# Minibinder design against a Bacillota PPM-type phosphatase

The target is a PPM-type phosphatase domain-containing protein from Bacillota.

Target sequence: MGLIFETGVSSLNKAGEELCGDKVEIVRTDKSLIAVLSDGLGSGVKANILATLTTKIIVTMLKNGAKLEDVLDTIGRTLPICKVRNLAYSTFTIVQIDYEKEEAYVVEFDNPGIIFLRGNKAVPLKMKTRKIVEKEIKECHFKLKEGDILVAVSDGVIHAGVGGVLNLGWQRKNVVKYLEKIVDDYPDASSIAFWLTNVCQRLYADQPGDDTTVLAVKARYPKKATIVVGPPEDPSKDRYVSQELFASEGKKVICGGTTSKIIAREMNRELKVKLSSLDSKVPPCGEIDGVDLVTEGVLTLSRTLELLKQSSLIEEIQGKDGASELARILLESDQIRFLVGKAINPVYQNPDLPIDFGFKMRLVESLKDILLDQGKTVEIEYY

Starting binder sequence: MSRRRRRRRRRMIRRLIRRFFRELRRYFDQYDKDDDGDDVDDPLLRVFPRLLRRLLRQLERVFRR

Every structure and binding effect described here comes from a prediction model, so each is a plausible estimate that has not been measured.

## Trial 1

Two mutations were made in the starting binder, the first incumbent: R to I at position 18 and D to V at position 36. R18, in helix 1, had only grazed target R77, while D36, in the loop, had no consistent partner.

Computed binding was about the same, and the incumbent stayed. I18 brushed target T78 and V36 found no partner, suggesting that neither position contributed much in this design.

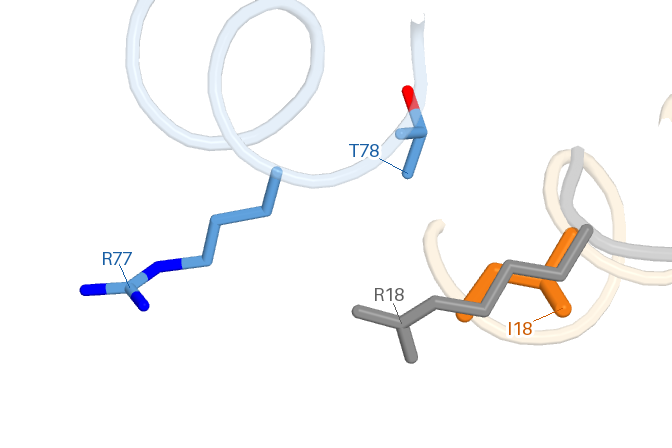
R to I at binder position 18 beside target R77 and T78, with the old side chain gray, the new one orange and target residues blue. Each close-up shows one of several predicted models, with close polar atoms joined by dashes; the text follows the consensus of the predictions, so the two can differ.

## Trial 2

This trial combined R to M at position 6 with D to A at position 32. R6, in helix 1, had formed a salt bridge with target D70 while lying against the similarly charged K67. D32, in the loop, had paired with target R85.

Computed binding fell sharply, and the pair was dropped. The model could no longer place the binder reliably. Removing charge pairs in separate parts of the interface may explain this, but the effect cannot be assigned to either mutation.

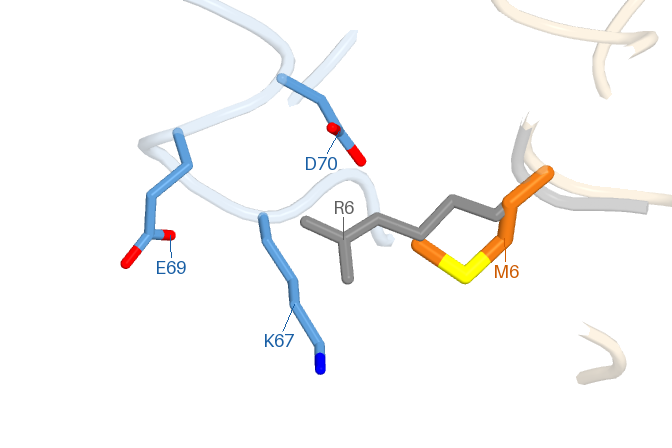
R to M at binder position 6, with target K67, E69 and D70.

## Trial 3

R to N at position 25 accompanied D to Q at position 32. R25, in helix 1, had sat near another positive residue, target K83, and D32 had made its salt bridge with target R85.

The incumbent was kept because computed binding went down. Neither new side chain held a contact. Losing the attraction to R85 may have outweighed any relief of repulsion near K83, although the mutations were not tested separately.

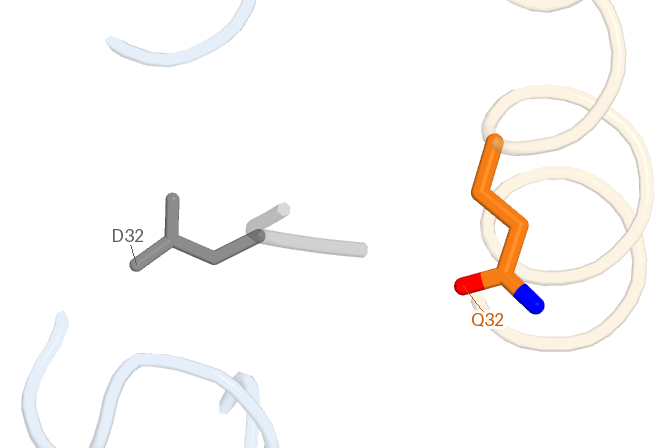
D to Q at binder position 32, with the old binder overlaid on the new pose and no target residue near enough to draw.

## Trial 4

The mutations were Q to R at position 30, in helix 1, and Y to I at position 31, in the loop. Q30 had no regular contact, whereas Y31 had rested against target K46.

Computed binding hardly moved, so neither was retained. Neither R30 nor I31 engaged the target, which suggests that the tyrosine's contact with K46 was dispensable.

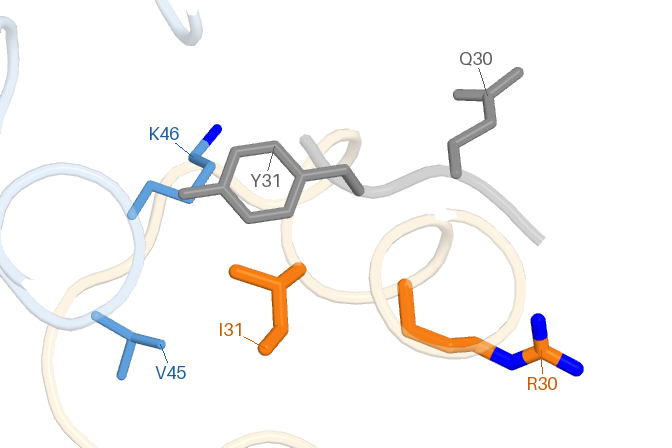
Y to I at binder position 31 and Q to R at position 30, near target V45 and K46, with the old binder overlaid on the new pose.

## Trial 5

Two loop residues changed: K to Q at position 33 and D to H at position 36. K33 had skimmed target R85, and D36 had been unpartnered.

With computed binding essentially level, the incumbent remained. Neither replacement made a lasting contact. Elsewhere, binder D38 gained a hydrogen bond to the backbone of target V45, and binder Y31 left K46. The loop seemed able to trade such contacts at little cost.

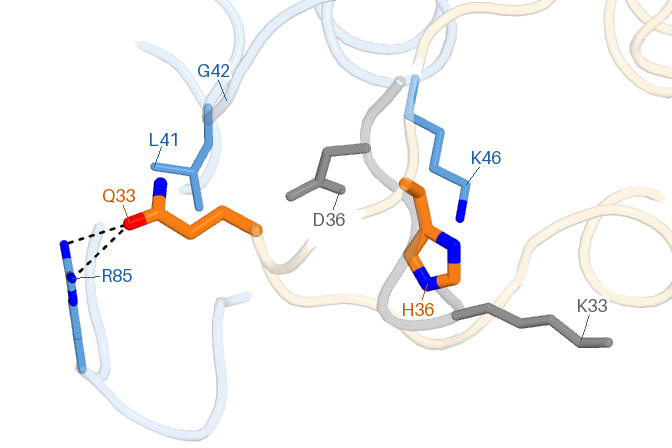
K to Q at binder position 33 and D to H at position 36, with target L41, G42, K46 and R85 and the old binder overlaid on the new pose.

## Trial 6

The single mutation was F to Q at position 63, near the end of helix 2. The phenylalanine had nestled against target M61, N64 and A66.

Computed binding dropped steeply, and the mutation was discarded. No dependable bound arrangement emerged. The ring probably anchored this end of the helix by covering nonpolar surface on M61 and A66, a role poorly suited to a polar amide.

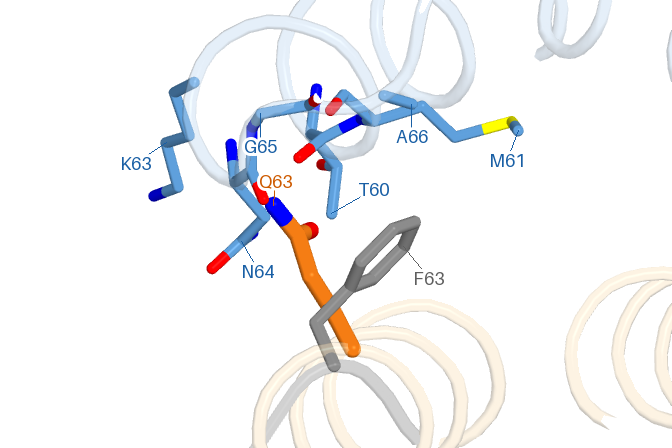
F to Q at binder position 63, with the variant overlaid on the earlier pose beside target T60, M61 and K63 through A66.

## Trial 7

Next came E to I at position 60, in helix 2. E60 had touched target T60, formed a salt bridge with K63 and hydrogen-bonded to N64.

A large fall in computed binding left the incumbent in place. I60 only grazed T60 and N64, and binder Y31 lost contact with target K46. Isoleucine can neither pair with a lysine's charge nor hydrogen-bond through its side chain, which likely made it a poor match for this polar patch.

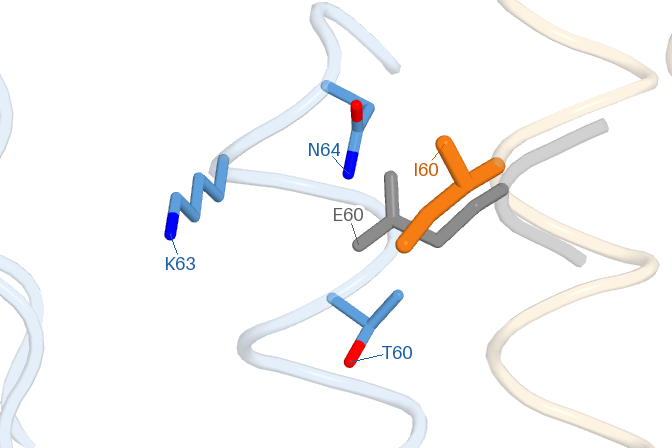
E to I at binder position 60, with target T60, K63 and N64.

## Trial 8

The neighboring residue changed from L to E at position 59. The leucine had leaned against target T60.

Computed binding went far down, and the leucine stayed. The binder's placement became uncertain. A carboxylate is costly to shield from water, so it may have disrupted the interface or the packing between the binder's own helices.

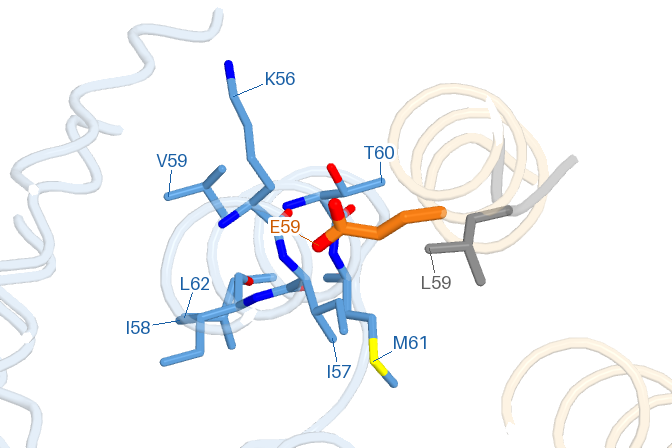
L to E at binder position 59, with the variant overlaid on the earlier pose beside target K56 through L62.

## Trial 9

R to K at position 10 was paired with L to I at position 59. R10, in helix 1, had a salt bridge with target D70, and L59 had lain against target T60.

Computed binding went up, making this variant the incumbent. K10 lay against D70 and formed salt bridges with both D70 and D73. I59 preserved the nonpolar contact with T60, while binder E60 lost its hydrogen bond to target N64. Better charge pairing or a better fit at position 59 could account for the gain, but neither mutation was isolated.

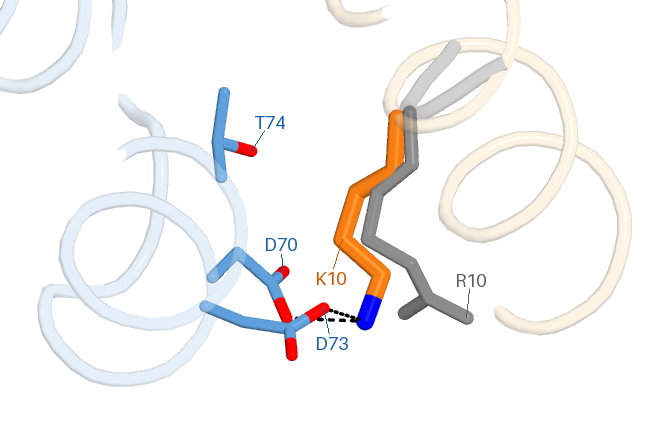
R to K at binder position 10, with target D70, D73 and T74.

## Trial 10

The new incumbent was changed from K to I at position 10. The lysine had bridged target D70 and D73.

Computed binding showed little change, and K10 was kept. I10 still touched D70 but could form no salt bridge, and binder F48 gained a contact with target L53. Positive charge therefore seemed optional here, which cautions against crediting the previous gain to lysine's salt bridges.

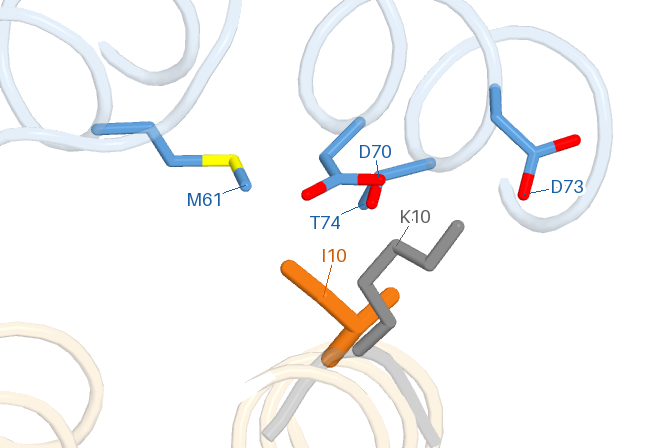
K to I at binder position 10, with target M61, D70, D73 and T74.

## Trial 11

This trial made F to W at position 21, in helix 1. F21 had touched target L53 and L79 in the starting design but had no consistent contact in the incumbent.

Computed binding rose, and the tryptophan was carried forward. W21 settled against target L50, L53 and P80. Binder F28 also gained a contact with L50 and a backbone hydrogen bond to K46, although binder D32 lost a salt bridge it had made with K46 in the incumbent. The larger ring probably reached a hydrophobic patch that phenylalanine had covered poorly.

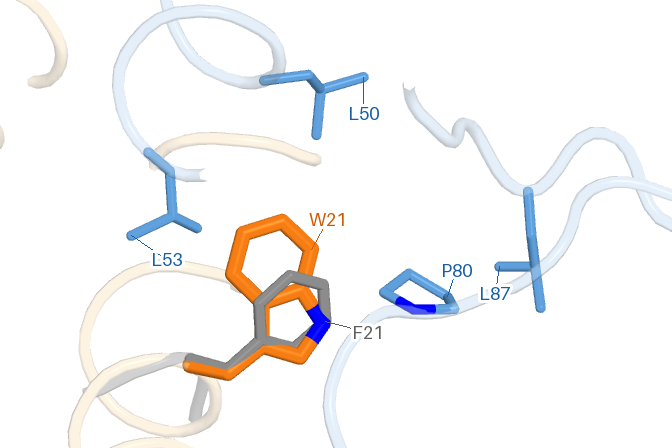
F to W at binder position 21, with target L50, L53, P80 and L87.

## Trial 12

Farther along helix 1 came F to Y at position 28. F28 had lain across target K46, I49 and L50, with a backbone hydrogen bond to K46.

The incumbent stood, as computed binding was practically unchanged. Y28 reproduced all these contacts. The shared ring and backbone apparently did the work, leaving the hydroxyl little to add.

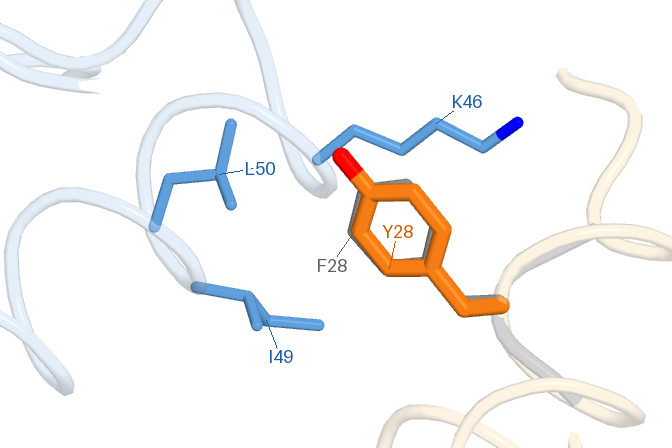
F to Y at binder position 28, with target K46, I49 and L50.

## Trial 13

The mutation was R to Y at position 6. In the incumbent, R6 had touched target K67 and formed salt bridges with E69 and D70.

Computed binding declined, so the arginine remained. Y6 touched and hydrogen-bonded to D70, but the salt bridges were gone, as was the one between binder K10 and target D73. A neutral side chain probably complemented this acidic patch less well, consistent with the methionine variant in trial 2.

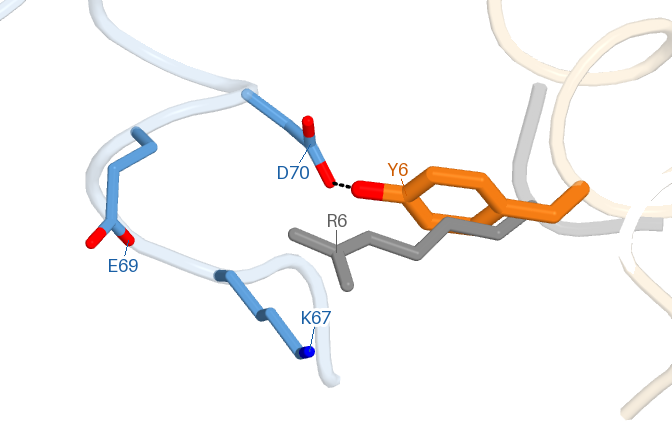
R to Y at binder position 6, with target K67, E69 and D70.

## Trial 14

R to N at position 14 came with L to F at position 44. R14, in helix 1, had paired with target D73 and lain against T78 and the positive R77. L44, in helix 2, had touched target I49.

Computed binding went down, and both mutations were set aside. N14 hydrogen-bonded to target T74 and still touched T78, while F44 reached V45 as well as I49. Binder F28 lost its backbone hydrogen bond to target K46, and Y31 lost its contact there, though D32 regained its salt bridge. Either the missing charge pair with D73 or a shift caused by the bulkier F44 could have been responsible.

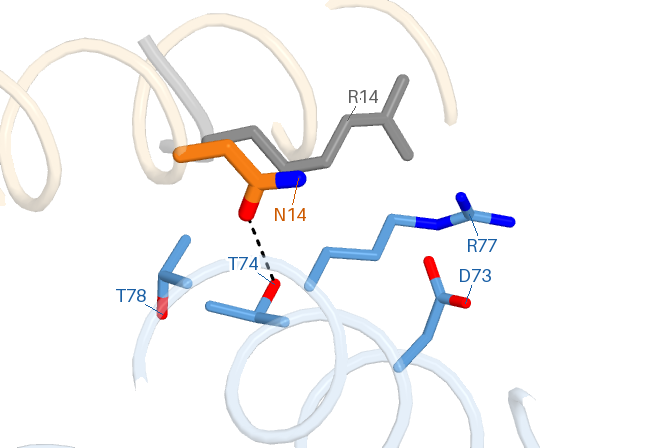
R to N at binder position 14, with target D73, T74, R77 and T78.

## Trial 15

The loop was changed from V to P at position 40. V40 had no regular target contact in the incumbent.

Computed binding held roughly steady, and the valine was retained. P40 also had no partner, so restricting the backbone here apparently mattered little.

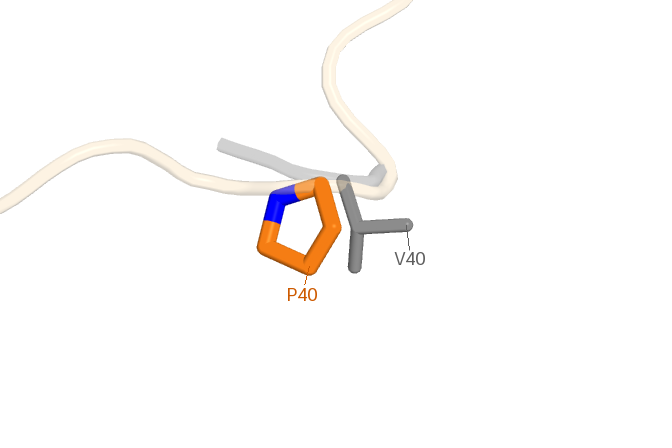
V to P at binder position 40, with no target residue near enough to draw.

## The final design

The best design was the incumbent from trial 11, carrying R to K at position 10, F to W at position 21 and L to I at position 59. Its computed binding was far above that of the start, and its interface was predicted with confidence.

Final binder sequence: MSRRRRRRRKRMIRRLIRRFWRELRRYFDQYDKDDDGDDVDDPLLRVFPRLLRRLLRQIERVFRR

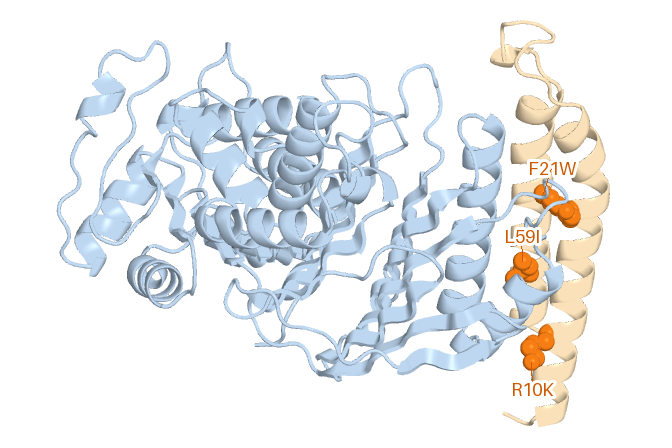
The whole final complex, with the target pale blue, the binder pale orange and side chains that differ from the start as orange spheres.

## What this target wants from a binder

The predictions favored two helices with nonpolar contacts flanked by charge pairs. Binder position 21 did best with tryptophan against target L50, L53 and P80. Position 63 favored phenylalanine over glutamine beside M61 and A66, position 59 accepted leucine or isoleucine against T60, and position 28 accepted phenylalanine or tyrosine. Binder I13, I17, F20, L45, F48, L52 and L56 also lined the interface but were never varied.

Among charged residues, the clearest predicted preferences were arginine at binder position 6, facing target E69 and D70, and glutamate at position 60, facing K63. R14 and D32 may be worth keeping, though both were changed only alongside other mutations, and D32 had no listed partner in the final complex. Position 10 tolerated isoleucine, and the mutations tried at 18, 30, 31, 33, 36 and 40 made little difference.

The predictions argued most strongly against a negative charge at binder position 59, a polar replacement for the ring at 63, and a nonpolar replacement for the glutamate at 60.